The target is a bacterial class II aldolase/adducin N-terminal domain-containing protein.

Target sequence: MSPTDHQKEKVLQAARWLSEQGYFGGKLGSGGNVSMAAAGRQAVAITPSGIAYPDMTVEDICTLDMRQKQLEGSRSPSMEAGMHIGIYRQRPEISAVVHTHQLFASVLAILSEPIPALFDEIIAEIGPCVEIIPYAVSGSRQLARNVAGKLDNGCCCYIIQNHGALSLGKDMATALKNTELLEKVSQAYYYALCSGREISRLPEDAVQHWLALRKKTP

Starting binder sequence: MSSEEEEEREFRRLFIKLKRKHKNAKSPERRRRYYDLIKEVQSLDEAEALELLREMRDAGVFDEPDD

Folding the sequences together gives this model.
């Protein structure tokens, strides 16, 4: 019995959906990767490198231990596996990680523009901000360290400078919802910035109210 | 530019070249070889990783044909 059999199916279905929706850098894009931690958190199911998402099958999904040793799968795991595993080590409430190259989050990535508290729904689901993770070349240990440096704010989305985005969830459904919410808010915020007009932010008491409600619903 | 900044820039340049060799390799054997080299670079500290990439450059790894 594989320690990640259930997770592999969810990872595959998420990766296919994200690819179909263009979240991996357009219809033909191969950027991005998806993972899910096993219930006991001793193993991670993660997308492989080198296979087009429409061609991927559940047998192509890789299983790694928490030190990145491959336990299952004949395919080479994503080269960003270290980043995913670092997130699971630092945030024990997170069991799904989605890394994308989605359009509007990427616009903010090249602007180095963090997203402030703008909408009640966004605070409730993602947290009070979406911070910018400093650039490092994809797959490097430095990128994993840069990600770790931002994770303690407790938010569920981040933008990686000049690269893409991260969306976290307690489960895959939550991570995917946050992926869509990140794109929605990124698009709205970019258009607001383009207007050149003053941008209204949520008042502090509204932010605190939603943060309290967010914590009540695990 | 400090020597640390020069080394960071050199690491970035060489690591990107290695990643391109992996992406563009046409045979499964070459793709696996470049993947394994990337994993080795990822396992090392910064100074050791840069030295390995320099050795690859000096050995002509980045000049190998894609096919």
């Amino acid at each position: 019995m594989s320690p990640t059999d259930h997770q592999k199916e969810k990872v595959l279905q998420a990766a296919r959906w994200l690819s179909e929706q263009g979240y991996f850098g357009g219809k033909l894009g191969s950027g991005g990767n998806v993972s899910m931690a096993a219930a006991g958190r001793q193993a991670v199911a993660i997308t492989p490198s080198g296979i087009a998402y429409p061609d991927m099958t559940v047998e192509d999904i890789c299983t790694l231990d928490m030190r990145q040793k491959q336990l299952e799968g004949s395919r080479s795991p994503s080269m960003e596996a270290g980043m995913h595993i670092g997130i699971y080590r630092q945030r024990p409430e997170i069991s799904a990680v989605v890394h994308t190259h989605q359009l509007f989050a990427s616009v903010l990535a090249i602007l180095s523009e963090p997203i402030p508290a703008l909408f009640d729904e966004i605070i409730a689901e993602i947290g009070p901000c979406v911070e910018i993770i400093p650039y490092a070349v994809s797959g490097s240990r430095q990128l994993a360290r840069n990600v770790a440096g931002k994770l303690d704010n407790g938010c569920c989305c981040y933008i990686i400078q000049n690269h893409g985005a991260l969306s976290l969830g307690k489960d895959m459904a939550t991570a995917l919802k946050n992926t869509e919410l990140l794109e929605k808010v990124s698009q709205a915020y970019y258009y607001a910035l383009c207007s050149g007009r003053e941008i209204s932010r949520l008042p502090e008491d509204a932010v605190q109210h939603w943060l309290a409600l967010r914590k009540k619903t695990p | 530019m400090s020597s640390e900044e020069e080394e960071e820039r050199e690491f970035r340049r060489l690591f990107i070249k290695l990643k391109r060799k992996h992406k563009n390799a046409k045979s499964p054997e070459r793709r696996r070889r470049y993947y394994d080299l990337i994993k080795e670079v990822q396992s090392l500290d910064e100074a050791e990783a840069l030295e390995l990439l320099r050795e690859m450059r000096d050995a002509g790894v980045f000049d190998e044909p894609d096919d």

All structures and effects on binding described here come from computational prediction, not from laboratory experiments.

## Variant 1: K39R

Q: Lys39, in the binder's second helix, hydrogen-bonds to Gln68 in a target loop. What does K39R do?

A: It ranks higher than the starting design and becomes the current lead. Arg39 bonds to the backbone of Gln68. Arginine keeps the positive charge, and its longer reach and extra hydrogen-bond donors probably suit this loop.

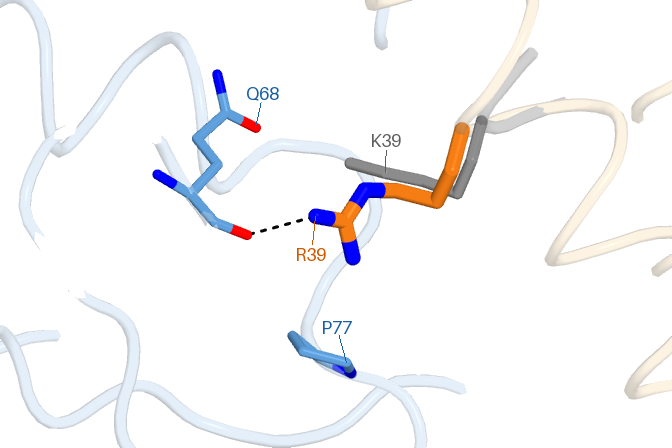
K39R beside target Gln68 and Pro77, with the old side chain gray, the new one orange and target residues blue. Here and below, any dashes link polar atoms that lie close in one sampled model; the text goes by what most predictions agree on, which may be fewer bonds.

## Variant 2: H22F

Q: His22, in the binder's first helix, rests against target Met79. How does H22F fare?

A: The swap is predicted to boost binding and is carried forward. Phe22 touches target Ser49 and Ser76 as well as Met79, so a larger, nonpolar ring seems to fill this spot better. Other contacts adjust: binder Arg12 gains Val137, Lys19 gains Met79, Arg39 shifts its bond to the Gln68 side chain, and Tyr35 loses both Met79 and a hydrogen bond to the Pro77 backbone.

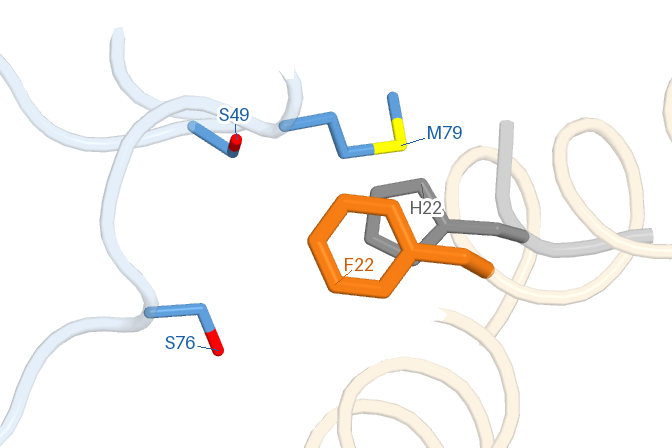
H22F with target Ser49, Ser76 and Met79.

## Variant 3: K23Y

Q: Next door in the binder, Lys23 has no consistent contact with the target. What follows from K23Y?

A: The swap is predicted to be neutral and is not kept. Tyr23 reaches target Met79, but binder Lys19, Phe22 and Ile38 already surround that residue, so another partner may add little.

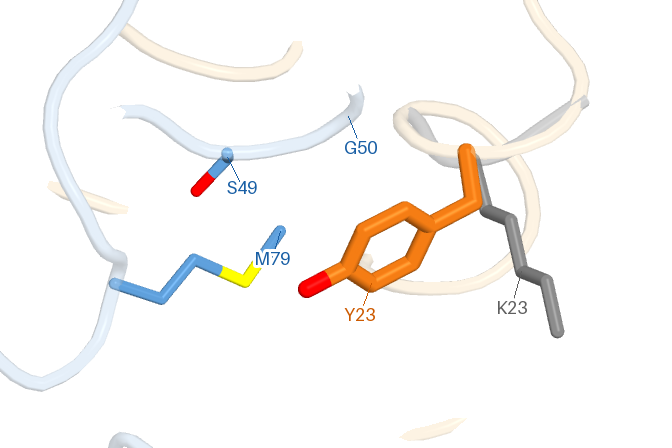
K23Y with target Ser49, Gly50 and Met79.

## Variant 4: R12H + K19L + I38V

Q: Binder Arg12 lies against target Tyr135 and Val137, Lys19 touches Met79 and hydrogen-bonds to the Ser138 backbone, and Ile38 touches Met79. How does R12H + K19L + I38V compare with the current lead?

A: It ranks far lower. His12 bonds to Tyr135 and keeps Val137, and Val38 still meets Met79, as Tyr35 now does too. Leu19, however, only grazes the target, and its side chain cannot bond to Ser138. That loss is a plausible cause, though the three swaps cannot be separated.

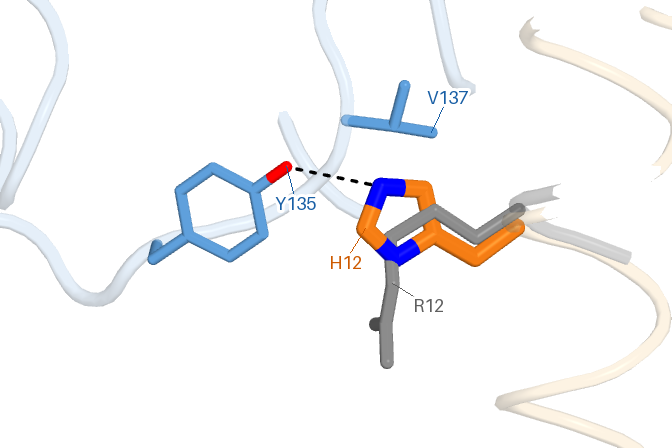
R12H with target Tyr135 and Val137.

## Variant 5: F11M

Q: Phe11, in the binder's first helix, sits against Val137 and Ser140 of a target loop. What is the effect of F11M?

A: It is predicted to diminish binding sharply. The binder can no longer be placed reliably on the target. Methionine is also hydrophobic, but its flexible chain probably cannot replace the broad, rigid face of a ring.

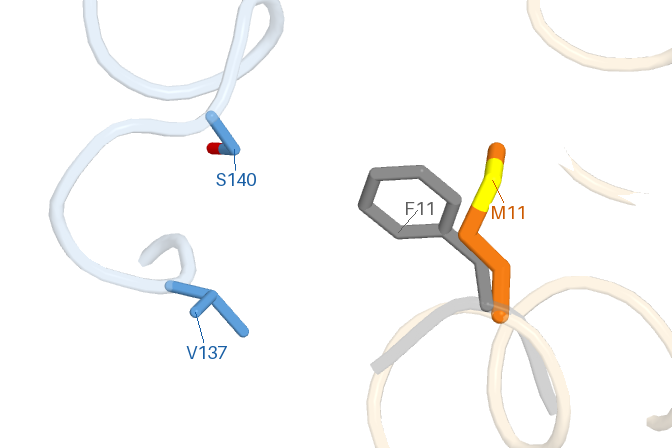
F11M with target Val137 and Ser140.

## Variant 6: R32K

Q: Arg32, in the binder's second helix, makes no lasting target contact. What comes of R32K?

A: The ranking is essentially unchanged, and the current lead stays. Lys32 makes no lasting contact either, and the charge is the same, so the interface probably sees little difference.

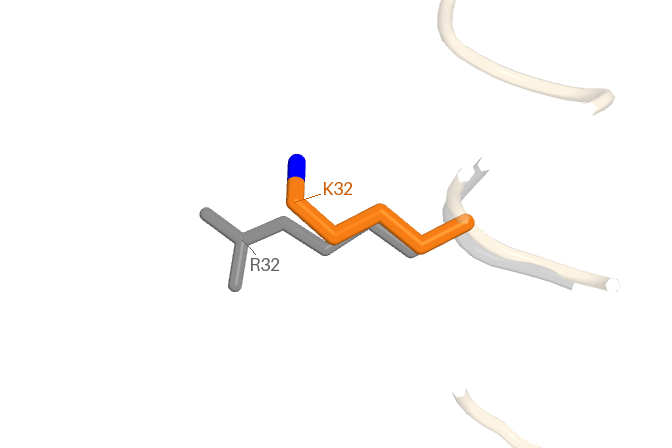
R32K, with no target residue near enough to draw.

## Variant 7: R31E + R32K + S43D

Q: In the binder's second helix, Arg31 and Arg32 have no regular target partner, while the Ser43 backbone hydrogen-bonds to target Arg141. How does R31E + R32K + S43D fare?

A: The combination is predicted to be beneficial, and all three swaps enter the current lead. Glu31 forms a new hydrogen bond to target Ser76, Asp43 keeps the backbone bond, and Lys32 stays out of contact. Binder Arg39 loses its bond to Gln68 but still leans on it. Since R32K was neutral alone, the gain probably comes from Glu31's bond, Asp43's negative charge near Arg141, or both.

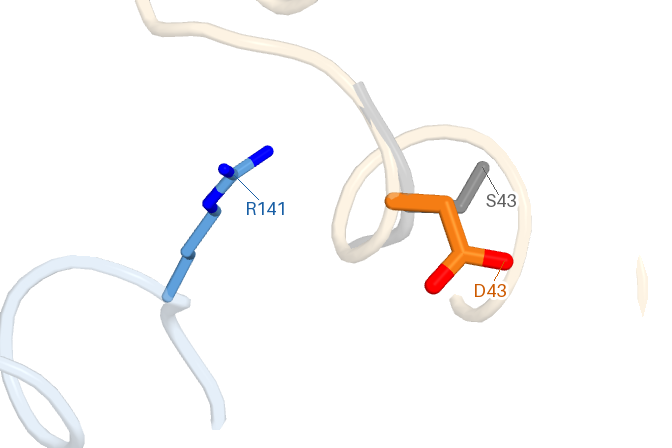
S43D with target Arg141.

## Variant 8: K19P + E31Q + R39K

Q: Binder Lys19 touches target Met79 and bonds to both the backbone and side chain of Ser138. Glu31 bonds to Ser76, and Arg39 rests on Gln68. What does K19P + E31Q + R39K do?

A: This variant ranks far below the current lead. Pro19 keeps only Met79, and Gln31 lets go of Ser76. New bonds from Lys39 to Gln68 and from Tyr35 to the Pro77 backbone do not make up the difference. Proline also tends to disrupt helices, making it a likely contributor, though no single swap can be blamed.

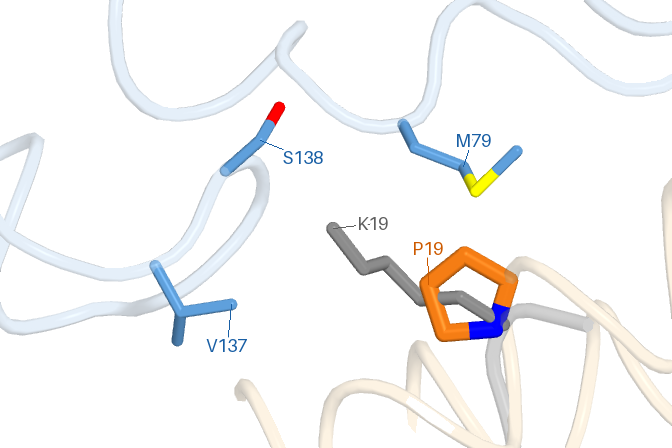
K19P with target Met79, Val137 and Ser138.

## Variant 9: Y35Q

Q: Tyr35, in the binder's second helix, covers target Ser76 and Pro77. What happens with Y35Q?

A: The swap is predicted to be strongly deleterious. Gln35 touches Ser76 and hydrogen-bonds to it, but loses Pro77. Aromatic rings stack well against proline, and the new polar bond apparently cannot replace that fit.

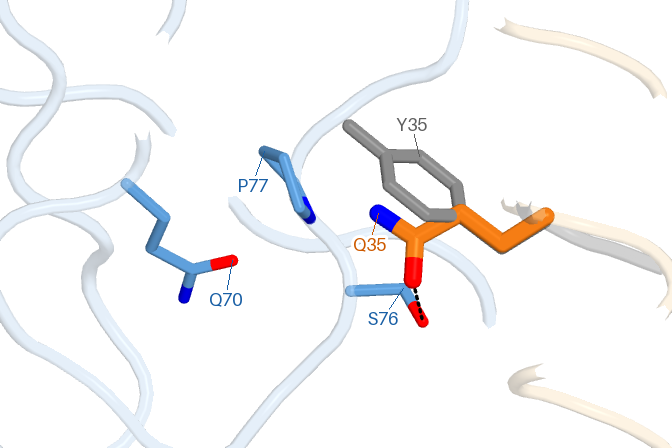
Y35Q with target Gln70, Ser76 and Pro77.

## Variant 10: F15N

Q: Phe15, one turn along the binder's helix from Phe11, spans target Val137, Gly139 and Ser140. Where does F15N rank?

A: It ranks much lower. Asn15 keeps only Val137. Binder Ile16 loses Val137 and Leu44 loses its backbone bond to Arg141, while gains elsewhere, including a salt bridge from Asp45 to target Arg145, do not compensate. Glycine leaves the loop's backbone exposed, and a flat ring probably covers it far better than a small polar group.

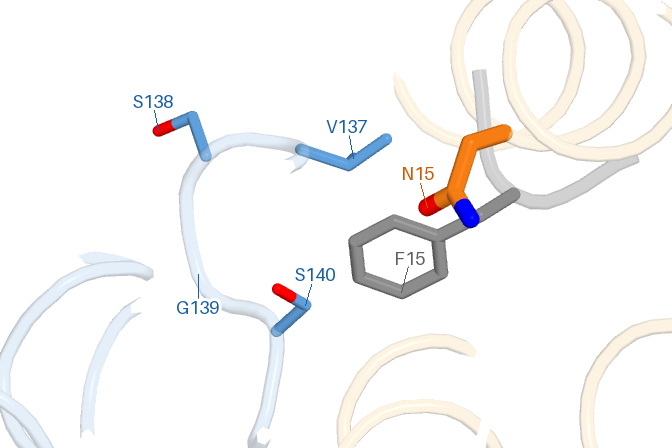
F15N with the target loop from Val137 to Ser140.

## Variant 11: R39W

Q: Binder Arg39 leans on target Gln68. How does R39W affect the design?

A: Predicted binding drops steeply. Trp39 still lies against Gln68, so the contacts do not explain the result. The site may prefer a flexible, positively charged side chain to a bulky ring.

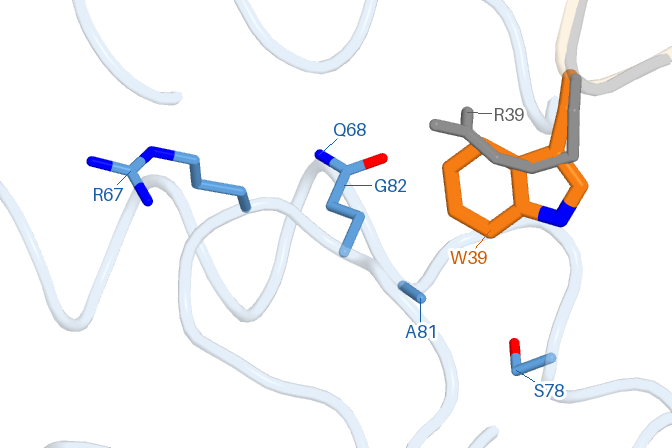
R39W with target Arg67, Gln68, Ser78, Ala81 and Gly82.

## Variant 12: F15L + R39A + D43N

Q: Binder Phe15 covers target Val137, Gly139 and Ser140, Arg39 touches Gln68, and the Asp43 backbone bonds to Arg141. What is the result of F15L + R39A + D43N?

A: The set is predicted to be highly deleterious. No dependable binding arrangement emerges, so there are no new contacts to read. Losing the ring at 15, the long side chain at 39 and the charge at 43 could each contribute.

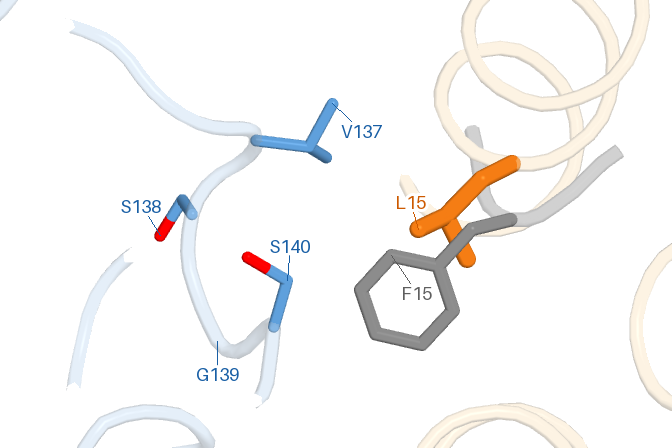
F15L with the target loop from Val137 to Ser140.

## Variant 13: F11Y + Y35R + L44D

Q: Binder Phe11 meets target Val137 and Ser140, and Tyr35 meets Ser76 and Pro77. Leu44, in the loop after the second helix, bonds to Arg141 through its backbone. How does F11Y + Y35R + L44D fare?

A: It ranks far lower, and the binder's position becomes uncertain. Removing the ring at 35 may hurt, as it did in Y35Q. The added hydroxyl at 11 and the charge replacing leucine at 44 may also matter, but their shares are unknown.

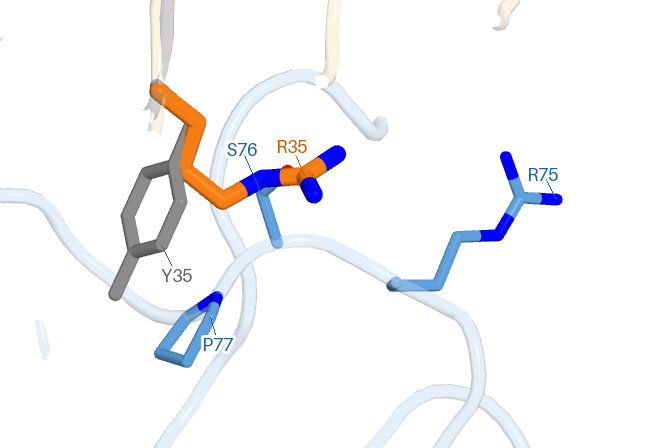
Y35R with target Arg75, Ser76 and Pro77, the variant overlaid on the earlier design's pose.

## Variant 14: F11L + K23Q + Y35W

Q: In the current lead, Phe11 lies on target Val137 and Ser140, Lys23 just brushes Ser30, and Tyr35 lies on Ser76 and Pro77. What does F11L + K23Q + Y35W do?

A: The swaps are predicted to diminish binding greatly. Trp35 keeps its partners and adds a bond to the Pro77 backbone, while Gln23 grazes Met79. Binder Arg39 regains a bond to Gln68, but Asp43 loses its bond to Arg141, and Leu11 has no stable contact. Given F11M, the missing ring at 11 is the main suspect.

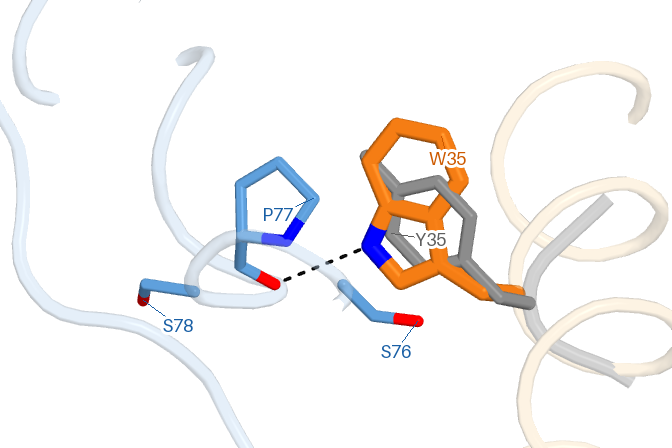
Y35W with target Ser76, Pro77 and Ser78.

## Variant 15: R39E

Q: Binder Arg39 sits against target Gln68, next to Arg67. What follows from the charge reversal R39E?

A: The variant ranks much lower, and the prediction yields no trustworthy complex. A nearby target arginine is evidently no guarantee that an acid will fit. Glutamate is shorter and cannot donate hydrogen bonds as lysine and arginine do, which may explain the loss.

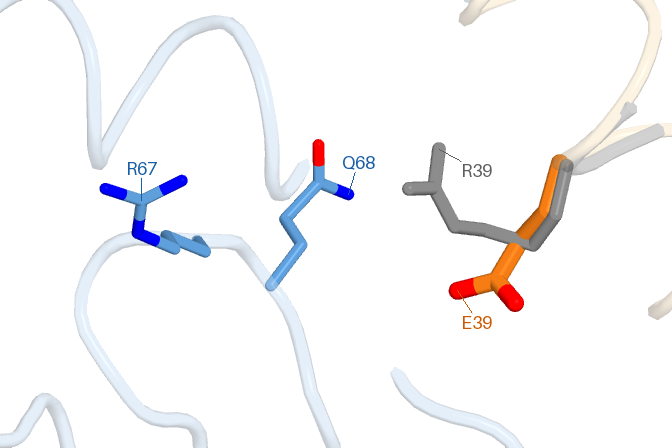
R39E with target Arg67 and Gln68, the variant overlaid on the earlier design's pose.

## Variant 16: K19N + Y35L + R39E

Q: Binder Lys19 touches target Met79 and bonds to Ser138, Tyr35 covers Ser76 and Pro77, and Arg39 rests on Gln68. How does K19N + Y35L + R39E compare?

A: It is predicted to be severely deleterious. Again the binder cannot be positioned with confidence. R39E did this alone, so the result says little about Asn19 or Leu35.

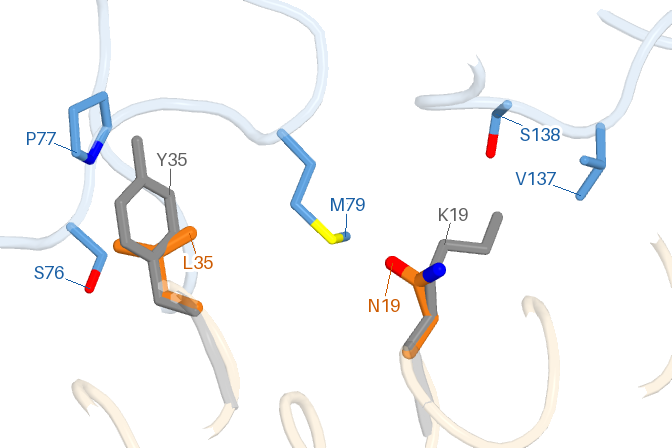
K19N and Y35L with target Ser76, Pro77, Met79, Val137 and Ser138, the variant overlaid on the earlier design's pose.

## Variant 17: F11L

Q: Binder Phe11 rests on target Val137 and Ser140. What does F11L do by itself?

A: It ranks far below the current lead. Leu11 makes no sustained contact, and the binder shifts. Arg12 loses target Val137 and Phe15 loses Gly139 and Ser140, while Phe22 gains Gly50 and Tyr35 gains Met79 and a bond to the Pro77 backbone. As with methionine, hydrophobicity alone seems insufficient: the ring appears to anchor this end of the helix. This swap could also account for the drop in variant 14.

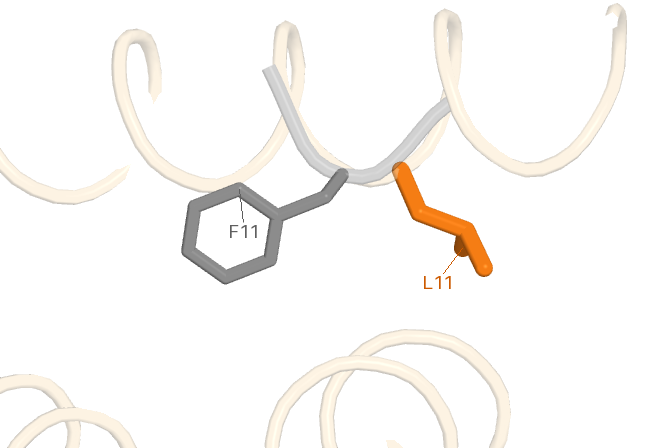
F11L with the old binder overlaid on the new pose, and no target residue near enough to draw.

## What the target wants

The best design overall is variant 7, which carries H22F + R31E + R32K + K39R + S43D. It ranks far higher than the start, and its interface is predicted with confidence.

Final binder sequence: MSSEEEEEREFRRLFIKLKRKFKNAKSPEREKRYYDLIREVQDLDEAEALELLREMRDAGVFDEPDD

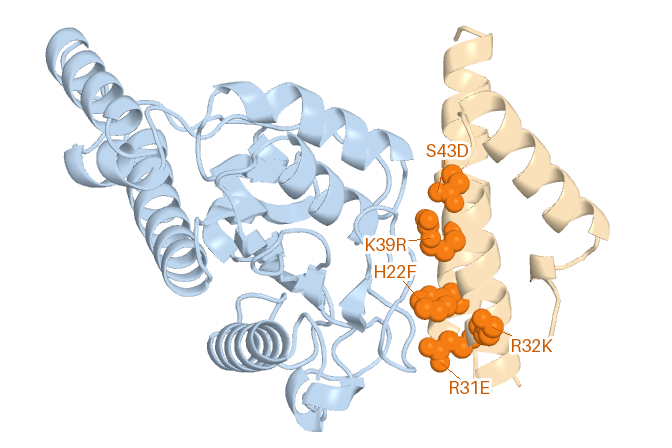
The final complex, with the target pale blue, the binder pale orange and side chains that differ from the start as orange spheres.

The predictions favor aromatic rings laid against the target's loops: binder Phe11 and Phe15 on the stretch from Val137 to Ser140, Phe22 on Ser49, Ser76 and Met79, and Tyr35 on Ser76 and Pro77. Beside target Gln68, they favor arginine at 39.

Support for the other polar contacts comes only from combined swaps. It points to a long hydrogen-bond donor at 19 for target Ser138, and to acids at 31 and 43, near Ser76 and Arg141. The modelled interface also retains binder Arg12 and Ile16 on Val137, Ile38 on Met79, Gln42 bonding to the backbone of Met79 and Gly139, the Leu44 backbone bond to Arg141, and a salt bridge from Glu46 to Arg145. Binder positions 23 and 32 tolerate the single swaps tried, without predicted benefit.

The predictions argue against methionine or leucine at 11, a polar amide in place of the ring at 15 or 35, and tryptophan or glutamate at 39. Proline within the first helix is also best avoided. On this target, a new hydrogen bond does not appear to repay the loss of a well-seated ring.